The starting design is a 74-residue minibinder that rests its third and fourth helices against a helix of its target, the Lactococcus competence protein ComGD.

Target sequence: MEFETILKDQQAQAITTARSRRLASVNGIVKLNGTKLQVPNETKFSDFDITFNANGNIQSLKEAKIVITLPYESGAKISYQLQIGSGQYKKTRH

Starting design: MLEKIRRVRSRVMGSGASDEKLLELFEKAIEELSGEEPRLRPYVRRFRRNRKDIRRTGNIRRVILRFFRFLEEQ

Modelled complex:
Amino acid sequence: MEFETILKDQQAQAITTARSRRLASVNGIVKLNGTKLQVPNETKFSDFDITFNANGNIQSLKEAKIVITLPYESGAKISYQLQIGSGQYKKTRH
Amino acid sequence: MLEKIRRVRSRVMGSGASDEKLLELFEKAIEELSGEEPRLRPYVRRFRRNRKDIRRTGNIRRVILRFFRFLEEQ
């Protein structure tokens, strides 16, 4: 819920400002265009590095997949598979 | 909801309005749309907050079209 909404909002931000926005995660620390995102306790993010361009499309990826682990939900995982050159993604719950 | 957004896009983009008038038409249209489709409200608010940036782009029509496409995907 929260992250998918955040992802879409960052895409909208890139479109409406006509400036790229970089979303990255390194060792579980998530940053939205350089600003640290407050992550719910025990939620874990895979490493990723994506940029939305001014069109709202993904300009570059090092990792095309974002995996979120929800330890309190019996280890449930949510995956977002992103597509370079588009603003679309595939969401999968495991 | 998709057809509603598409009808609004056709009306606004086909209006013949330019730049500032087009932006005014768009703002009225998406405000009405967000009243009917609550799930769009966060994105309409994002647009309104960035209104000054949109004017700075030099291509209001392109930004509006991209934003309609974005809304259609929600």

From helix 3, Y43 lies against target K8, R46 forms a salt bridge with target D9, and N50 hydrogen-bonds to target Q13 and T16. The binder's F47, I54 and F67 also meet target T16, while its F70 covers target K8, Q11, A12 and I15.

All structures and binding effects described here come from computer prediction, not laboratory measurement. Each candidate applies edits to the reference, the best binder so far.

## Candidate 1

Problem: Where does Y43W stand relative to the reference in binding the target?

Solution: It is predicted to be about level, so the reference stays. Tryptophan keeps tyrosine's contact with target K8 and reaches D9, but the binder's R46 and N50 lose their hydrogen bonds to target Q13. Gain and loss may cancel.

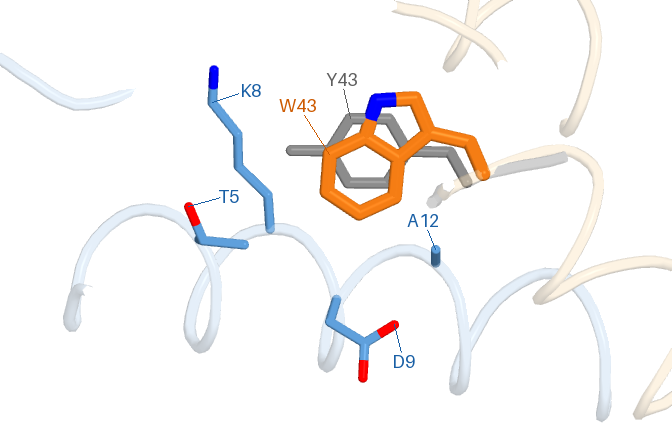
Y43W near target T5, K8, D9 and A12, with the old side chain gray, the new one orange and target residues blue. Dashes in these pictures mark polar contacts in a single prediction; a bond that most other predictions lack is treated as absent in the text.

## Candidate 2

Problem: In which direction does R46S+V63H shift affinity?

Solution: Sharply downward, by prediction, and no reliable binding arrangement emerges. Serine is too short to replace arginine across target D9, A12 and Q13. Histidine puts a larger, polar ring where valine grazes target I15 and T16. Either could be responsible.

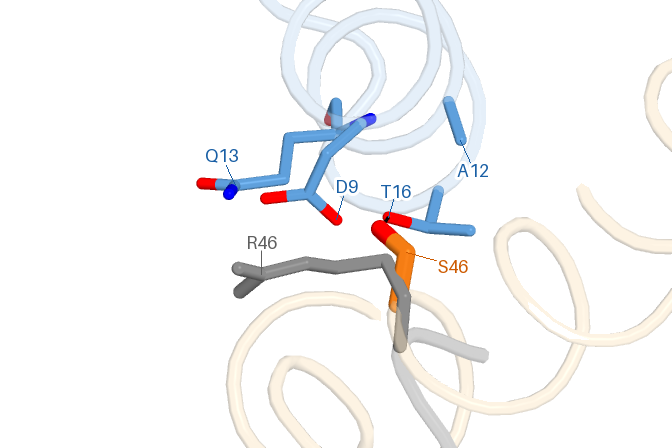
R46S beside target D9, A12, Q13 and T16.

## Candidate 3

Problem: After I54K+Q74R, how well does this binder bind?

Solution: Probably far less well, and the model cannot place it with confidence. Lysine brings charge to a nonpolar contact with target T16, while arginine replaces a hydrogen-bond partner of target K8 with a potentially repelling charge. Their effects cannot be separated.

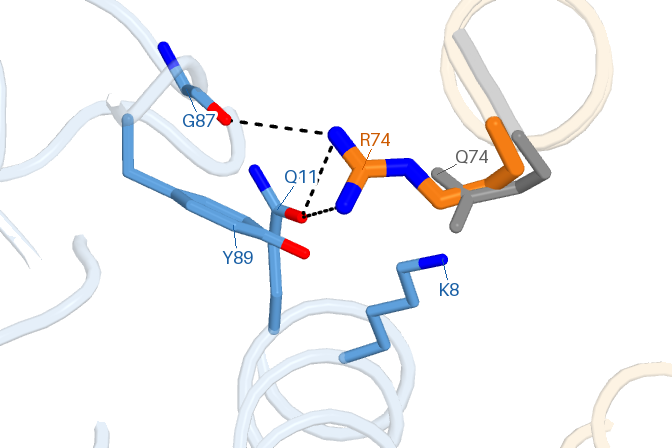
Q74R with target K8, Q11, G87 and Y89.

## Candidate 4

Problem: How does R46I+T57S compare with the reference?

Solution: It is predicted to be ahead and becomes the reference. Isoleucine gives up arginine's salt bridge to target D9 and hydrogen bond to Q13, yet still lies against both and A12. Serine, like threonine, only brushes target A18. Nonpolar packing may suffice at binder position 46, though neither edit is tried alone.

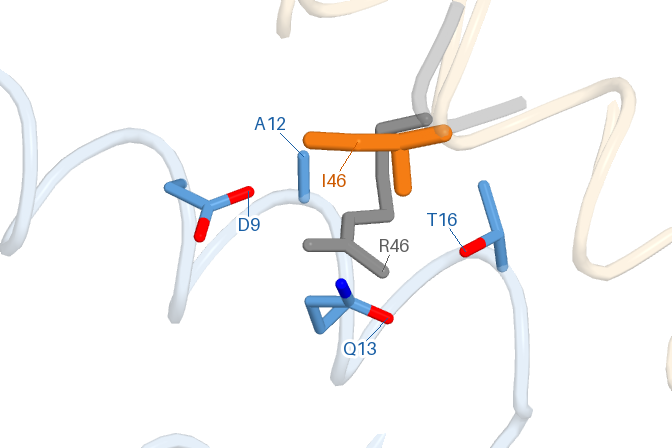
R46I against target D9, A12, Q13 and T16.

## Candidate 5

Problem: Which way does F47L+F70K move affinity?

Solution: The prediction is steeply downward, with no dependable pose. Leucine shrinks the side chain meeting target T16, and lysine replaces the ring covering target K8, Q11, A12 and I15. A positive charge on that partly nonpolar patch, near another lysine, is a plausible cause, but both edits may contribute.

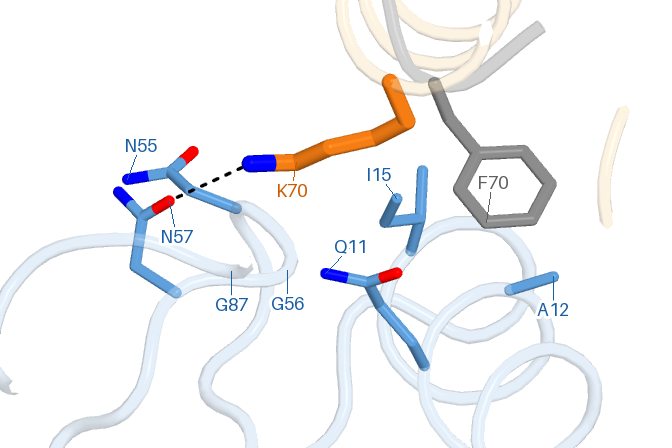
F70K among target Q11, A12, I15, N55, G56, N57 and G87.

## Candidate 6

Problem: How well does the binder hold the target after V63I+E73S?

Solution: Probably about as well as before, so neither edit is kept. Isoleucine adds target A18 to valine's faint contacts with I15 and T16. Serine grazes target Q88 where glutamate grazes Q11, and binder D53 loses contact with target T17. Such peripheral changes seem to matter little.

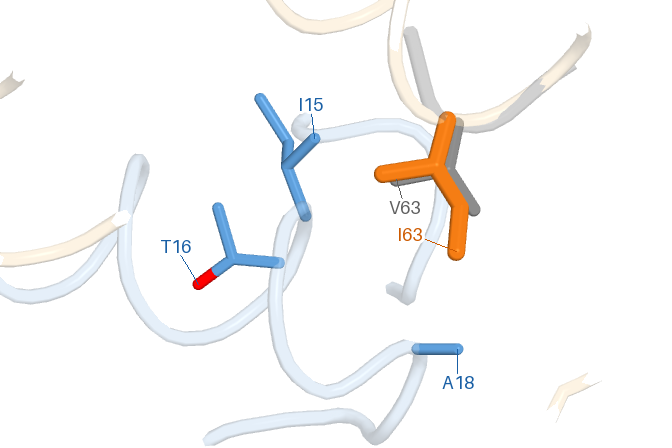
V63I near target I15, T16 and A18.

## Candidate 7

Problem: Where does E73Q place the binder relative to the reference?

Solution: Level with it in predicted binding, and the edit is set aside. Glutamine retains the light touch on target Q11 and adds one on Q88, suggesting that glutamate's charge does little here.

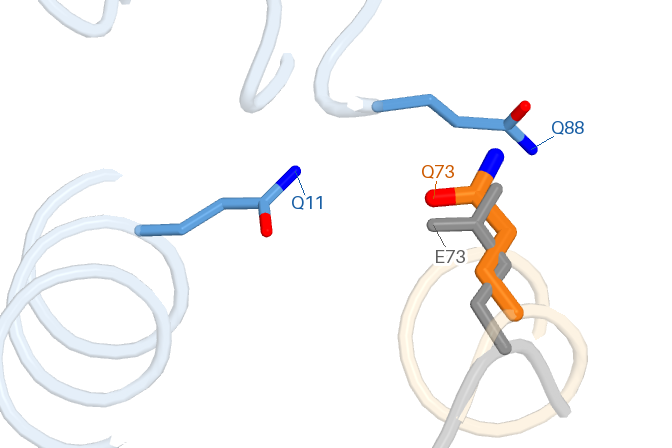
E73Q beside target Q11 and Q88.

## Candidate 8

Problem: In which direction does R62K shift affinity?

Solution: Neither; predicted affinity is about unchanged, and arginine stays. The edit preserves the positive charge, and neither side chain makes lasting contact with the target in this design.

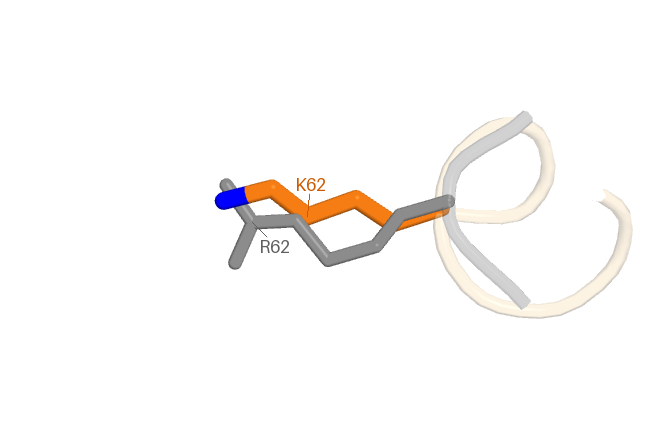
R62K, with no target residue close enough to be drawn.

## Candidate 9

Problem: After E73Y+Q74D, how well does this binder bind?

Solution: Probably less well than before. Tyrosine exchanges a faint contact with target Q11 for packing against Q88 and Y89 and a hydrogen bond to the Y89 backbone. Aspartate turns the hydrogen bond with target K8 into a salt bridge. These contacts look favorable and do not explain the decline.

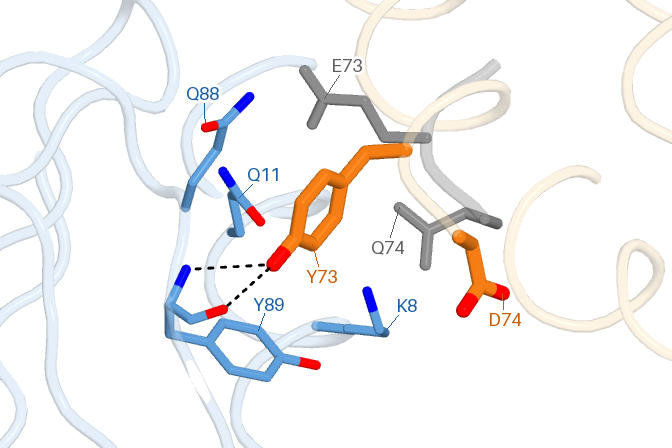
E73Y+Q74D with target K8, Q11, Q88 and Y89.

## Candidate 10

Problem: Where does F47I+I54Y stand against the reference?

Solution: About level in the prediction, so the reference remains. Tyrosine keeps position 54 against target T16, but isoleucine at 47 loses steady contact, and the binder shifts. Its P42 gains target K8 and its Y43 gains target Q11 and A12. Meanwhile, its I46 leaves target A12 and Q13, and its N50 loses the bond to Q13. The new contacts may offset those lost.

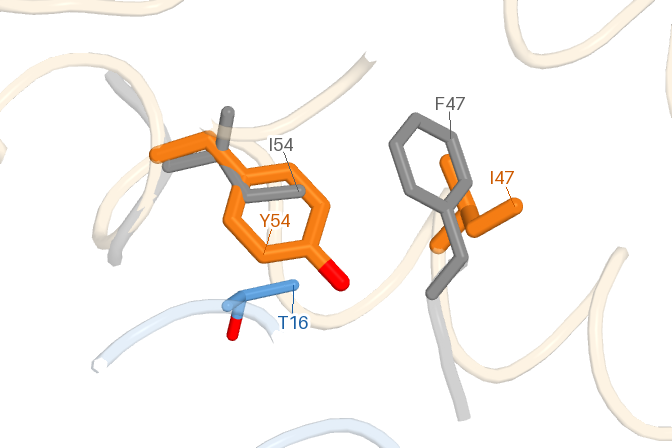
F47I+I54Y near target T16, with the old binder laid onto the new pose.

## Candidate 11

Problem: Which way does I46K+F47L move affinity?

Solution: Downward, as modelled, and the pose becomes uncertain. Lysine could in principle pair with target D9, but it replaces isoleucine's compact packing on D9, A12 and Q13. Leucine again removes the ring beside target T16. Either loss might loosen helix 3.

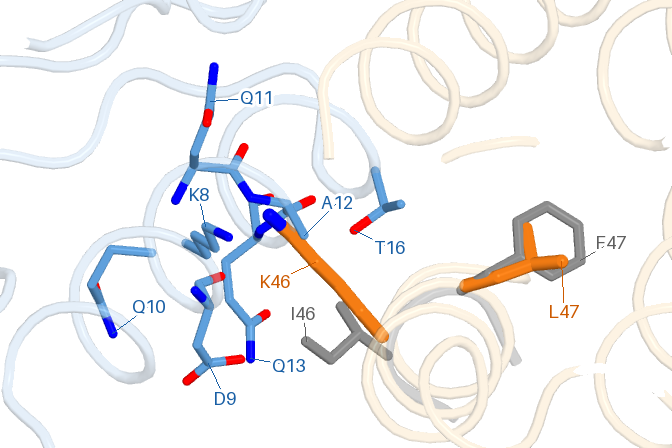
I46K+F47L laid onto the earlier design's pose, with target K8 through Q13 and T16.

## Candidate 12

Problem: How well does the binder bind after I54A?

Solution: Probably better than before, and this becomes the reference. Alanine only skims target T16, where isoleucine sits firmly. Binder D53 gains a salt bridge with target R19, and binder R56 no longer lies near that like charge. Binder F67 loses contact with target I15, and binder Q74 its hydrogen bond to target K8. The small side chain may let helix 3 settle into better charge pairing.

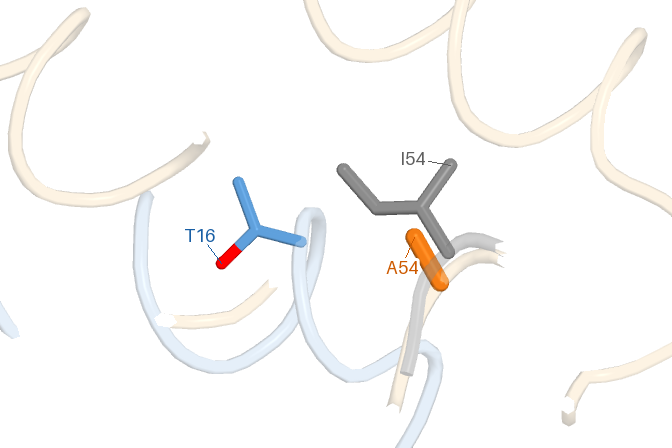
I54A beside target T16.

## Candidate 13

Problem: How does Y43D compare with the reference?

Solution: It is predicted to fall far behind, with no trustworthy pose. Although opposite in charge to target K8, aspartate lacks the broad ring that lies against it. Since tryptophan is tolerated, packing surface seems to matter more here than charge pairing.

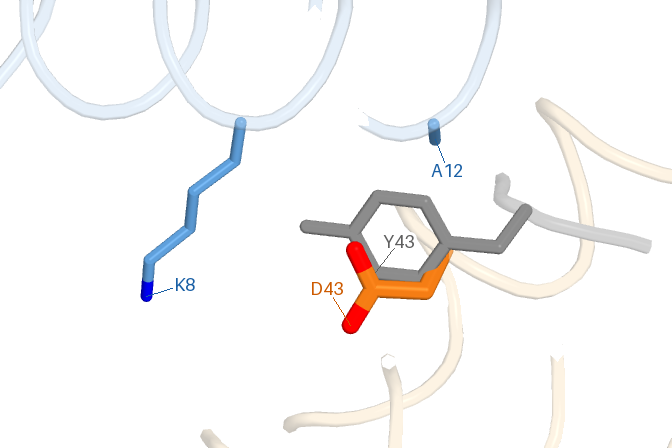
Y43D near target K8 and A12.

## Candidate 14

Problem: In which direction does F47Q+A54R shift affinity?

Solution: Strongly downward, by prediction. Both positions lose contact with target T16 as the binder shifts. Its R39 and P42 reach target K8 and its Y43 bonds to target Q11, but its I46 leaves target A12 and Q13, and its N50 loses the Q13 bond. Candidate 10 shifts similarly without penalty while position 54 still meets T16, so losing both contacts may be the difference.

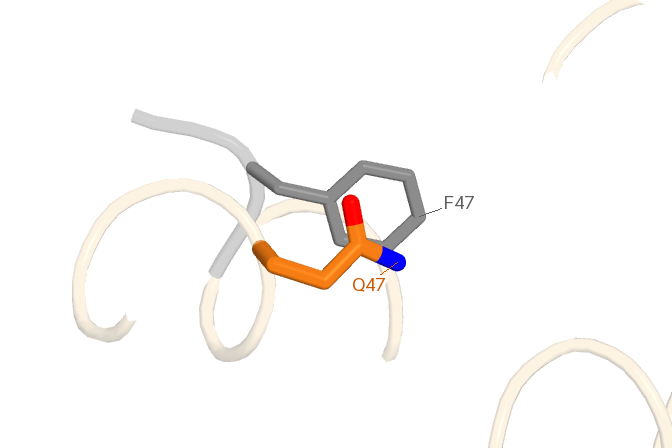
F47Q, with the old binder laid onto the new pose and no target residue close enough to be drawn.

## Candidate 15

Problem: After Y43R+F47I, how well does this binder bind?

Solution: Probably much less well, and its placement is unresolved. Arginine puts positive charge where tyrosine meets target K8, and isoleucine removes a ring from target T16. F47I is tolerated in candidate 10, which casts suspicion on arginine, but position 54 differs there too.

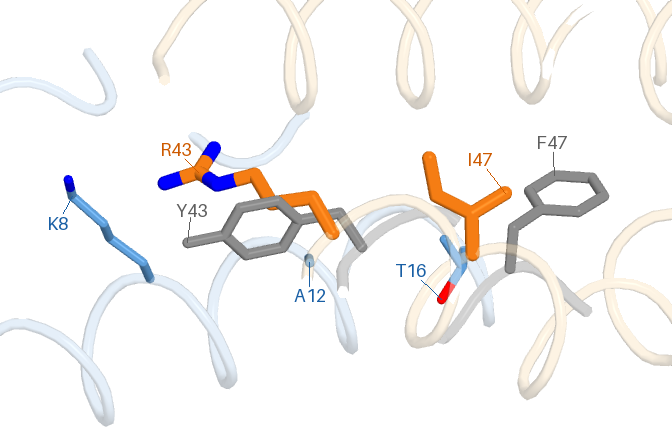
Y43R+F47I laid onto the earlier design's pose, with target K8, A12 and T16.

## Candidate 16

Problem: Where does P42R+R66L stand relative to the reference?

Solution: It is ahead in predicted binding and becomes the reference. Where proline has no steady contact, arginine lies against target M1, T5 and D9 and forms a salt bridge with D9. Leucine keeps the packing on target N55, while binder R62 takes over hydrogen bonding to it. The wider interface plausibly helps, though the credit cannot be divided.

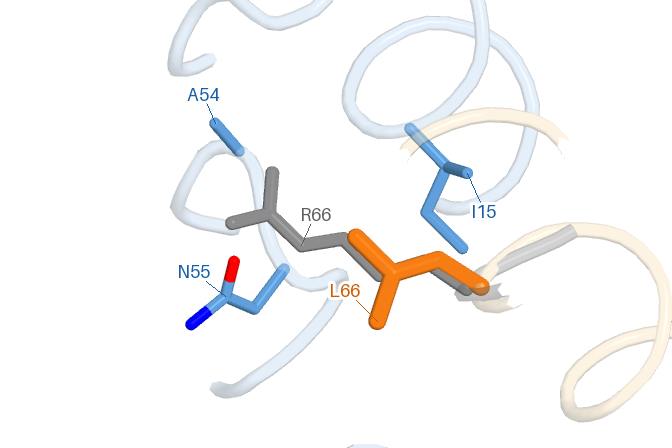
R66L near target I15, A54 and N55.

## Candidate 17

Problem: Which way does R42A+F67N move affinity?

Solution: Far downward in the model, which finds no convincing pose. Alanine cannot supply arginine's salt bridge or its reach across target M1, T5 and D9. Asparagine replaces the ring against target T16 with a small polar group. Earlier references manage without R42, so F67N is the likelier cause, though it is not isolated.

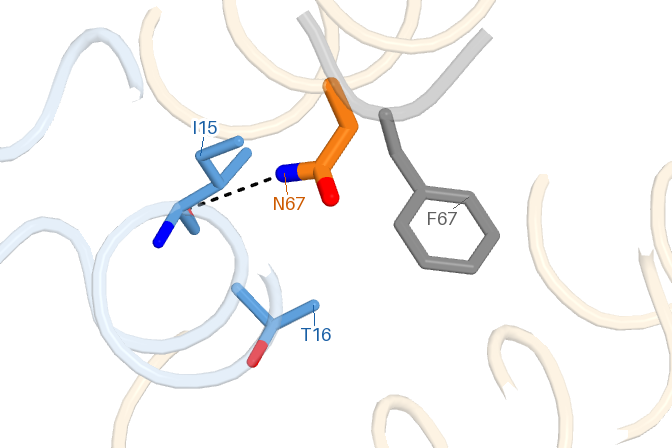
F67N beside target I15 and T16.

## Candidate 18

Problem: How well does the binder bind after N50Y+L66M?

Solution: Probably far less well, with no settled arrangement on the target. Bulky tyrosine is unlikely to reproduce asparagine's hydrogen bonds to target Q13 and T16. Methionine for leucine against target N55 looks milder, but the pair leaves the cause open.

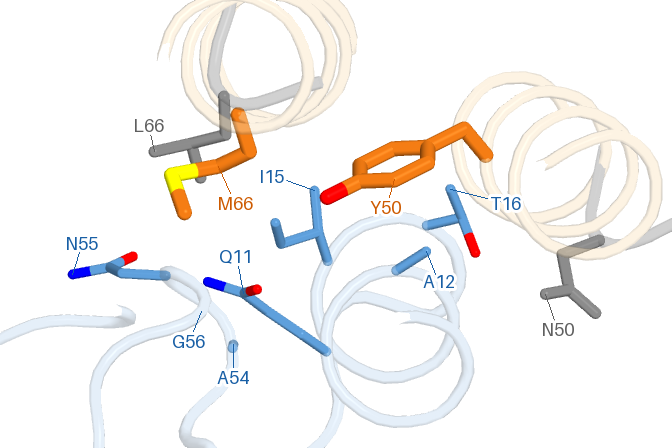
N50Y+L66M laid onto the earlier design's pose, with target Q11, A12, I15, T16, A54, N55 and G56.

## The resulting design

The best design overall is candidate 16, carrying P42R+R46I+I54A+T57S+R66L. It is predicted to bind far better than the start, with a confidently modelled interface.

Final design: MLEKIRRVRSRVMGSGASDEKLLELFEKAIEELSGEEPRLRRYVRIFRRNRKDARRSGNIRRVILLFFRFLEEQ

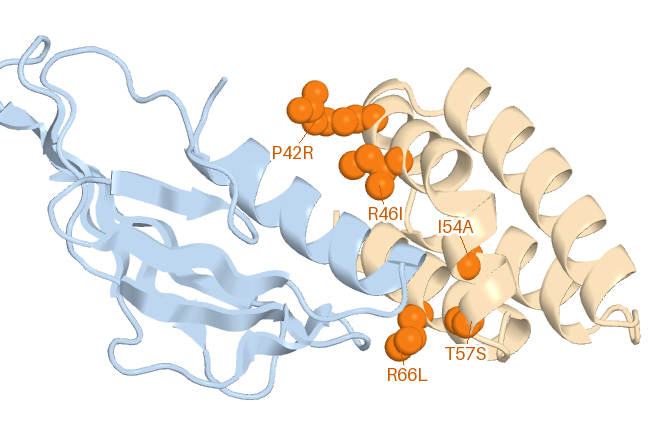
The whole final complex, with the target pale blue, the binder pale orange and side chains that differ from the start as orange spheres.

## What this target wants

The predictions favor close packing along the target helix from T5 to T17, supported by well-placed polar contacts. On binder helix 3, they favor arginine at 42 to pair with target D9, an aromatic ring at 43 against target K8, and isoleucine at 46 across target D9, A12 and Q13.

Target T16 is the hub. It meets binder F47 and F67, hydrogen-bonds with binder N50, and in the final design forms a backbone-to-backbone hydrogen bond with binder A54. Alanine at 54 is the only edit predicted to help on its own. On helix 4, the favored design keeps F70 over target A12 and I15, with L66 and R62 engaging target N55.

The predictions argue against aspartate at binder position 43. Evidence from paired edits, which is less certain, also disfavors positive charge at 43, 54 or 70, serine or lysine at 46, bulk at 50, and polar replacements for F47 or F67. Extra contacts near the binder's C-terminus bring no predicted gain.